User: The target is a DUF433 domain-containing protein from the Terrabacteria group: MQVEDHFNFLRPDDIRLQGSRIGIETILYEYLFRARTPEEIANYTSLTLEQVYATILYYLHNKEAVGQYITEGLEWGEKMREEQRRNPSTVHKKIRKLRAERDARRKADANPVSL

The starting design is a 69-residue minibinder: MTKEEIAVEYINVLKLSDEGKEEIKEAFLDALGLNEKDRYELIFSTMLLAGAQPSQILAVIEIAEEAVQ

This is the structural model for those sequences.
């Protein structure tokens, strides 16, 4: 069994544990930057120790590529957050309106004679 | 497990603030009542601002798409 058999390579920027939606960055961020033990990570994520160690081993065998994968994700996230702050999405206004309408309906249902 | 329960379980795994996780869970539920474009935009923008990474955002969008069909 090759270590790569533990992963689902969906896209160049989306590598997950096989059979899971948990990405390798979720594990590696905790291991590399938060100094969490493999046991702590497995417990927190409900992954097996084998899955966690396979991810660490994959990193150790591919440090440059996986390091770049993580760095590019972090840099992309910061760039996109800055763009969002500069040009906020309007969908949140729609949601606030829909929530207000839903809450008014629930209140009317709880008090049918007074609204 | 419902798709809502699957999403909550996944979101709880993310190393984000408790406030950020709750905002994402709320956005996920609201997104289920939106068209495809607005659903994507709501989940994407909410998770982005909470500090989630690209694959984490895509994973939650996938669960939402599965929940609506």
């Amino acid at each position: 069994m090759q270590v790569e058999d533990h992963f689902n390579f969906l896209r160049p920027d989306d590598i997950r544990l096989q059979g899971s939606r948990i990405g390798i960055e979720t594990i590696l961020y905790e291991y590399l930057f938060r100094a969490r033990t493999p046991e702590e990570i497995a417990n927190y994520t409900s992954l097996t120790l084998e899955q966690v160690y396979a991810t660490i081993l994959y990193y150790l065998h591919n440090k440059e590529a996986v390091g770049q994968y993580i760095t590019e994700g972090l840099e992309w996230g910061e760039k996109m957050r800055e763009e969002q702050r500069r040009n906020p999405s309007t969908v949140h206004k729609k949601i606030r309106k829909l929530r207000a309408e839903r809450d008014a309906r629930r209140k009317a249902d709880a008090n049918p004679v007074s609204l | 497990m419902t798709k809502e329960e699957i999403a909550v379980e996944y979101i709880n795994v993310l190393k984000l603030s408790d406030e950020g996780k709750e905002e994402i869970k709320e956005a996920f539920l609201d997104a289920l009542g939106l068209n495809e474009k607005d659903r994507y935009e709501l989940i994407f923008s909410t998770m982005l601002l909470a500090g989630a990474q690209p694959s984490q955002i895509l994973a939650v969008i996938e669960i939402a798409e599965e929940a609506v069909q």

How does it sit on the target?

Advisor: Its first helix lies against target R21, I22 and Y44, and its second offers acidic side chains to target R99 and R102. The third runs along target W76, M80, V91 and I95, while the fourth meets target D14, R16, R21 and E25. All structures and binding changes described here are computed predictions, not measurements.

User: Taking that design as the reference, what does L34->M do?

Advisor: It is predicted to destabilize the complex severely. Binder L34 sits in a loop against target I95, and with methionine no reliable pose emerges. The longer, more flexible chain may fit this spot poorly.

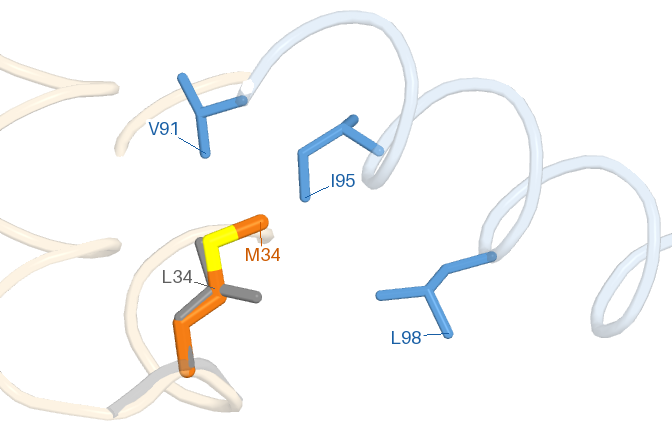
L34->M laid onto the earlier pose, with the old side chain gray, the new one orange, and target V91, I95 and L98 blue. Only one of the repeated predictions is pictured each time, with dashes for its possible hydrogen bonds; a bond that most other predictions lack is treated as absent in the text.

User: What about I6->E, in the first helix?

Advisor: This substitution is predicted to stabilize the complex and becomes the reference. Isoleucine only grazes target R21, whereas glutamate forms a salt bridge with it, the likely source of the gain. Binder I57 also picks up contact with target W76.

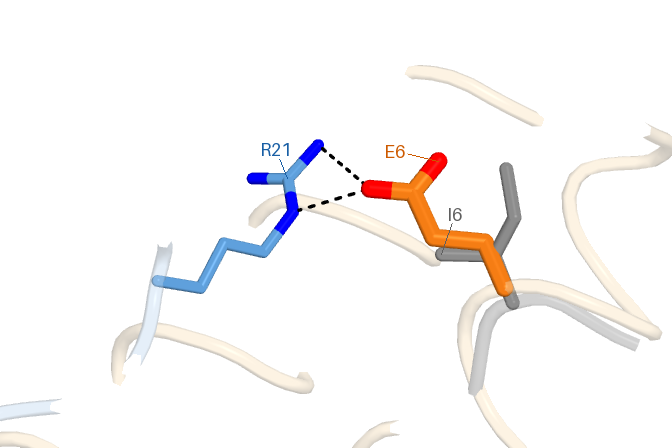
I6->E beside target R21.

User: And I63->E, in the fourth helix?

Advisor: Strong destabilization is predicted. Binder I63 rests against target R21, and the variant cannot be placed with confidence. Binder E6 and E66 already pair with that arginine, so another acid may crowd the charges while sacrificing nonpolar contact.

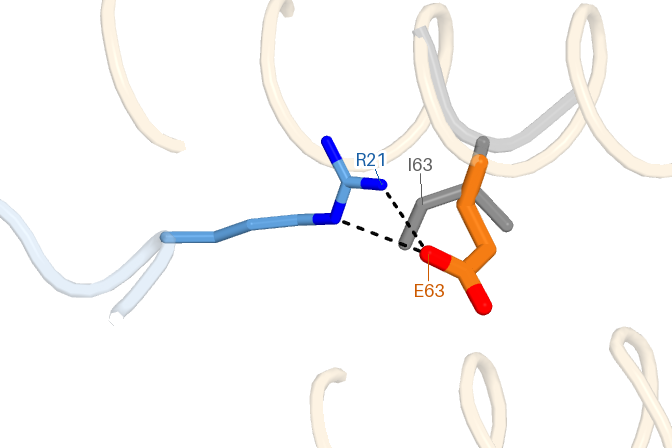
I63->E with target R21.

User: How does the loop substitution Q53->R fare?

Advisor: It is predicted to destabilize the complex. Arginine keeps glutamine's contact with target E25 and also reaches target Y29, though it forms no salt bridge. These contacts do not explain the loss.

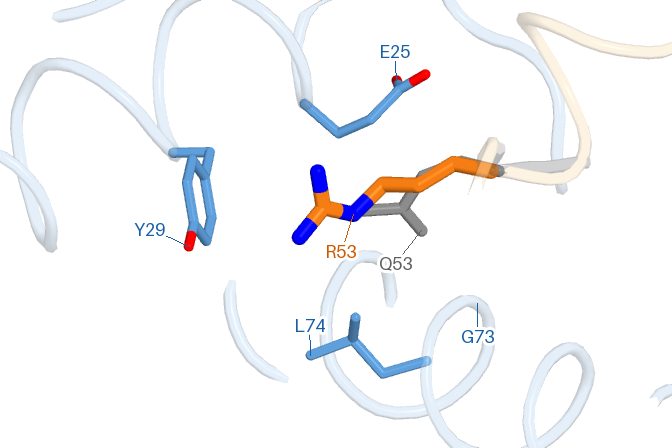
Q53->R among target E25, Y29, G73 and L74.

User: What happens with Y10->W, in the first helix?

Advisor: The complex is predicted to be far less stable. Tyrosine lies against target R21 and I22, but tryptophan keeps only R21, and binder V13 loses target I22 too. The bulkier ring seems to disturb the fit around it.

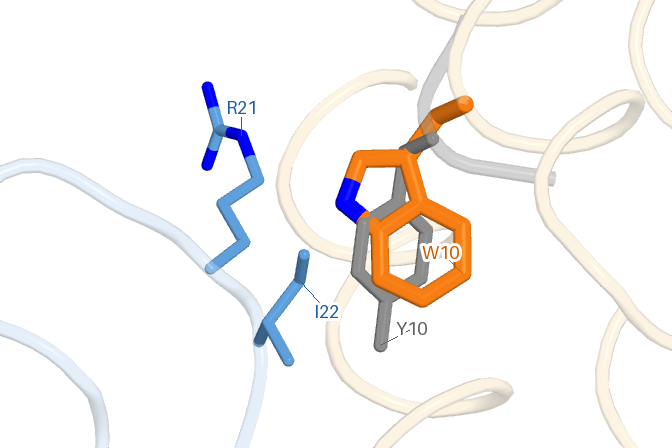
Y10->W next to target R21 and I22.

User: And K15->P, in the loop after that helix?

Advisor: This step is predicted to stabilize the complex greatly, so P15 joins E6 in the reference. Lysine touches target E30 and Y44 but brings its positive charge near target R34 and R36. Proline settles against target Y29 instead, and probably relieves that repulsion.

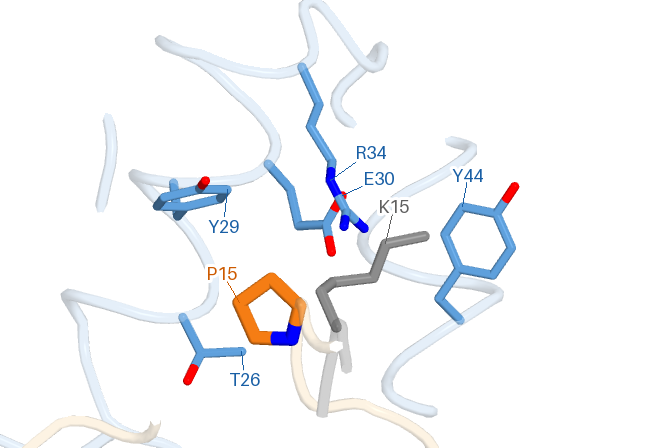
K15->P with target Y29, E30, R34 and Y44.

User: What does Q56->Y do in the fourth helix?

Advisor: The prediction is a destabilized complex. Glutamine hydrogen-bonds to target E25 and T26, while tyrosine still touches E25 but makes neither bond. Nearby binder Q53 and S55 also lose contacts, suggesting that this polar patch suits an amide better than a ring.

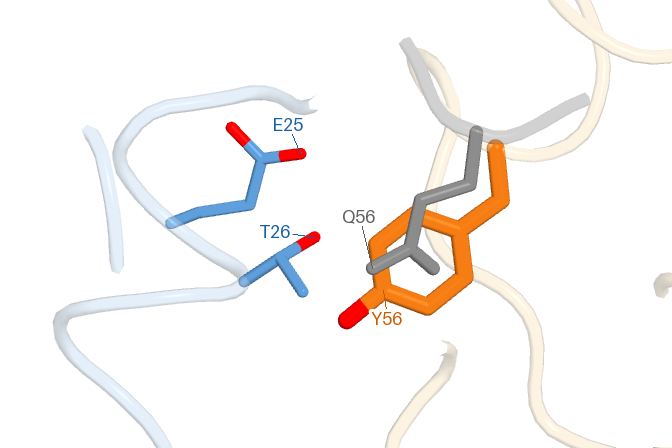
Q56->Y beside target E25 and T26.

User: How about E41->R, in the third helix?

Advisor: It is predicted to destabilize the complex sharply. Glutamate hydrogen-bonds to target S89 and touches V91. With arginine the binder adopts another pose, where this residue meets target D13 and W76, close to R11. The new salt bridge to D13 apparently cannot make up for the original arrangement.

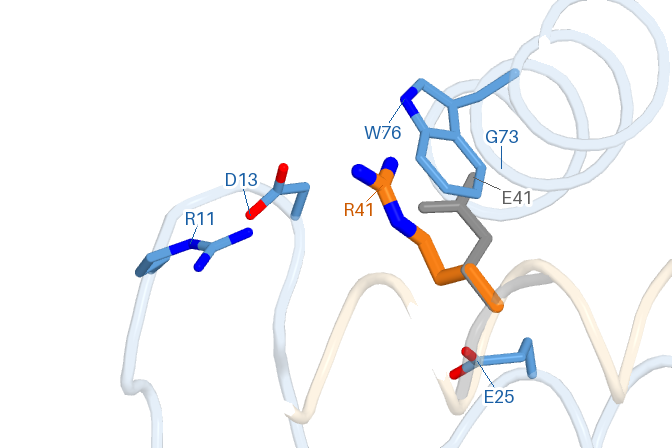
E41->R near target R11, D13 and W76, with the old binder laid onto the new pose.

User: Back in the loop, what about P15->N?

Advisor: Predicted stability is essentially unchanged, and the reference keeps proline. Asparagine contacts target Y29 just as proline does. The earlier gain therefore probably owes more to replacing lysine than to proline's rigidity.

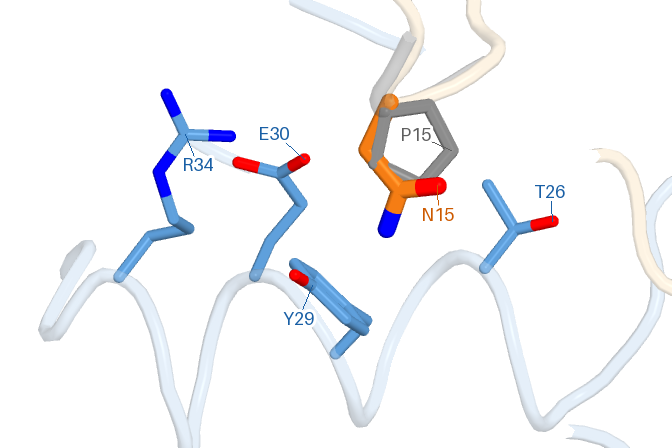
P15->N with target T26, Y29, E30 and R34.

User: And D38->E, in the third helix?

Advisor: It is predicted to be about neutral, so aspartate stays. Both acids touch target V91 and form a salt bridge with K94. The longer glutamate also leans on that lysine, to no evident benefit.

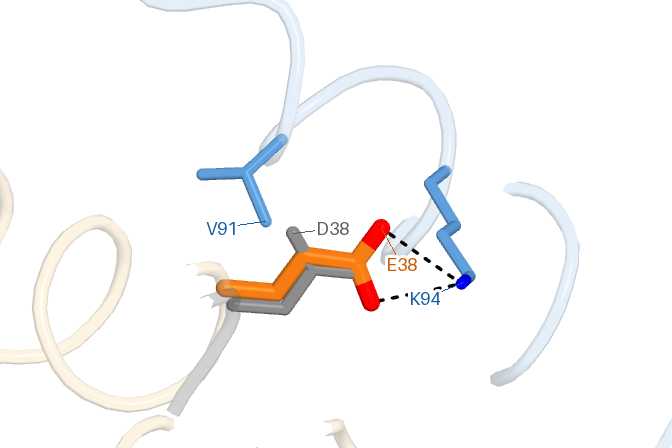
D38->E next to target V91 and K94.

User: What comes of L49->K, further along that helix?

Advisor: A large destabilization is predicted. Leucine rests on target Q84, whereas lysine lies against target E78 and R81 in a different pose. Adding positive charge near that arginine may be part of the cost.

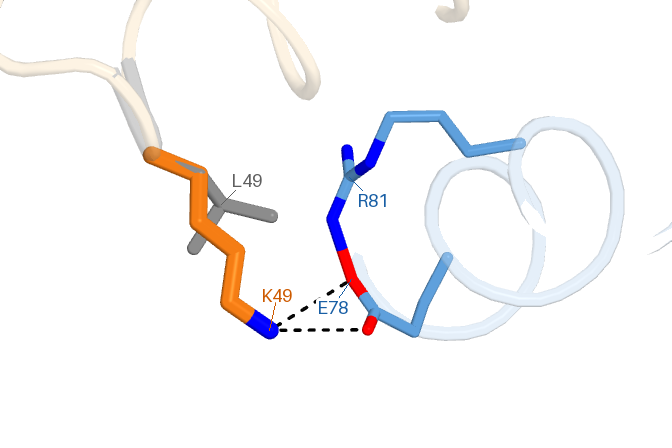
L49->K beside target E78 and R81, with the old binder overlaid on the new pose.

User: How does V13->Q fare in the first helix?

Advisor: This substitution is predicted to destabilize the complex heavily. Valine nestles against target I22 and T45, but glutamine finds no lasting partner. The pose shifts, and binder P15, L34 and S55 lose contacts, so a compact nonpolar residue here seems to help seat the whole binder.

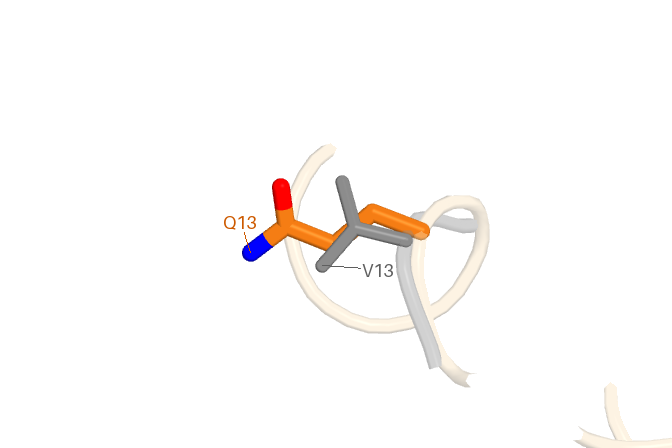
V13->Q, with the old binder laid onto the new pose and no target residue near enough to draw.

User: What about L42->V, in the third helix?

Advisor: The complex is predicted to be about as stable as before, and leucine remains in the reference. The smaller valine still reaches both of leucine's partners, target V91 and I95. Elsewhere, binder E26 gains a salt bridge with target R102.

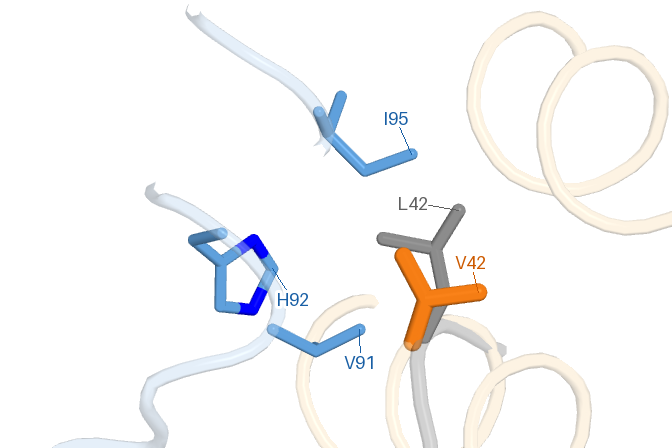
L42->V with target V91, H92 and I95.

User: And L48->M, in the same helix?

Advisor: This step is predicted to destabilize the complex. Leucine spans target W76, G77, M80 and R81. Methionine keeps the backbone hydrogen bond to R81 but trades W76 and G77 for Q84, suggesting that branched leucine fills this surface better.

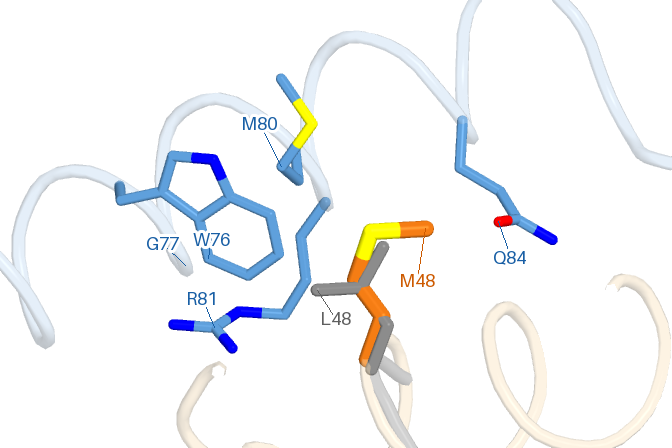
L48->M among target W76, G77, M80, R81 and Q84.

User: What does L42->E do?

Advisor: Predicted stability falls steeply. Glutamate keeps no steady hold on target V91 or I95, and binder L34 and E41 lose their contacts with that patch. Since valine is tolerated, the likely problem is placing a charge against a hydrophobic surface.

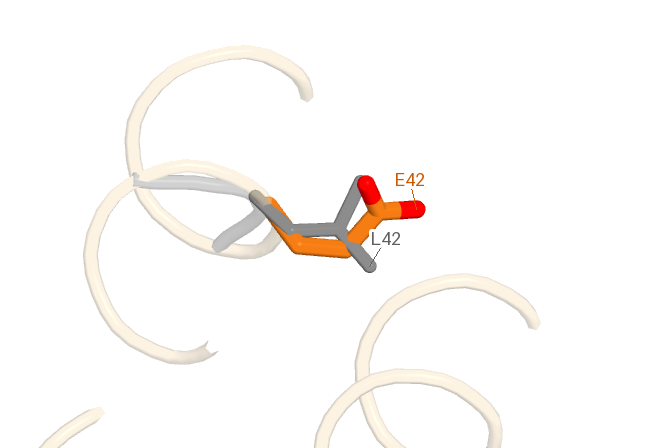
L42->E, with the old binder overlaid on the new pose and no target residue within drawing range.

User: How about L58->R, in the fourth helix?

Advisor: It is predicted to stabilize the complex and enters the reference. Leucine only brushes target R11, D14 and R16, while arginine forms salt bridges with target D13 and D14. These appear to outweigh its contact with the similarly charged target R11.

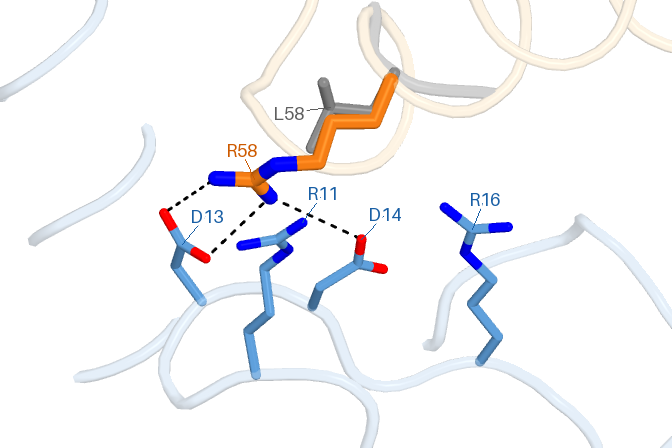
L58->R with target R11, D13, D14 and R16.

User: Which design comes out best overall?

Advisor: The one carrying I6->E, K15->P and L58->R. It is predicted to form a far more stable complex than the starting design, with a confidently modelled interface.

Its sequence is: MTKEEEAVEYINVLPLSDEGKEEIKEAFLDALGLNEKDRYELIFSTMLLAGAQPSQIRAVIEIAEEAVQ

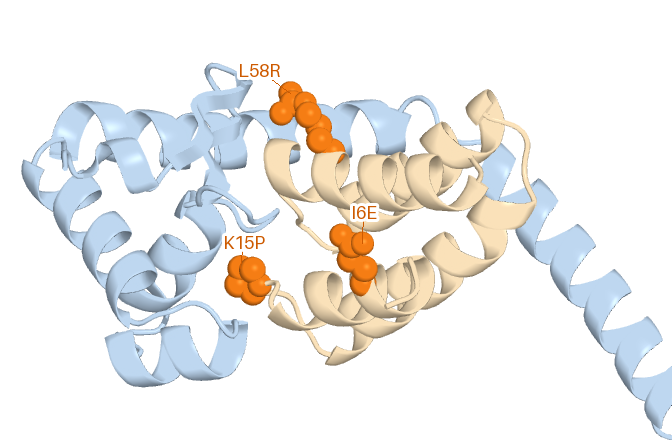
The final complex, with the target pale blue, the binder pale orange, and binder E6, P15 and R58 as orange spheres.

User: So what does this target want from a binder?

Advisor: The predictions favor closely fitted, largely nonpolar side chains at the packing sites: binder Y10, V13 and I63 around target R21 and I22, L34 and either leucine or valine at 42 against target I95, and L48 and L49 along the target helix from W76 to Q84.

Around these, they favor matched charges and hydrogen bonds: glutamate at binder position 6 for target R21, arginine at 58 for target D13 and D14, either acid at 38 for target K94, glutamate at 41 for target S89, and glutamine at 56 for target E25 and T26. Binder position 15 does well with uncharged proline or asparagine.

They disfavor positive charge at binder positions 15, 41, 49 and 53, polar or acidic replacements at 13, 42 and 63, bulkier side chains at 10 and 56, and methionine in place of leucine at 34 and 48.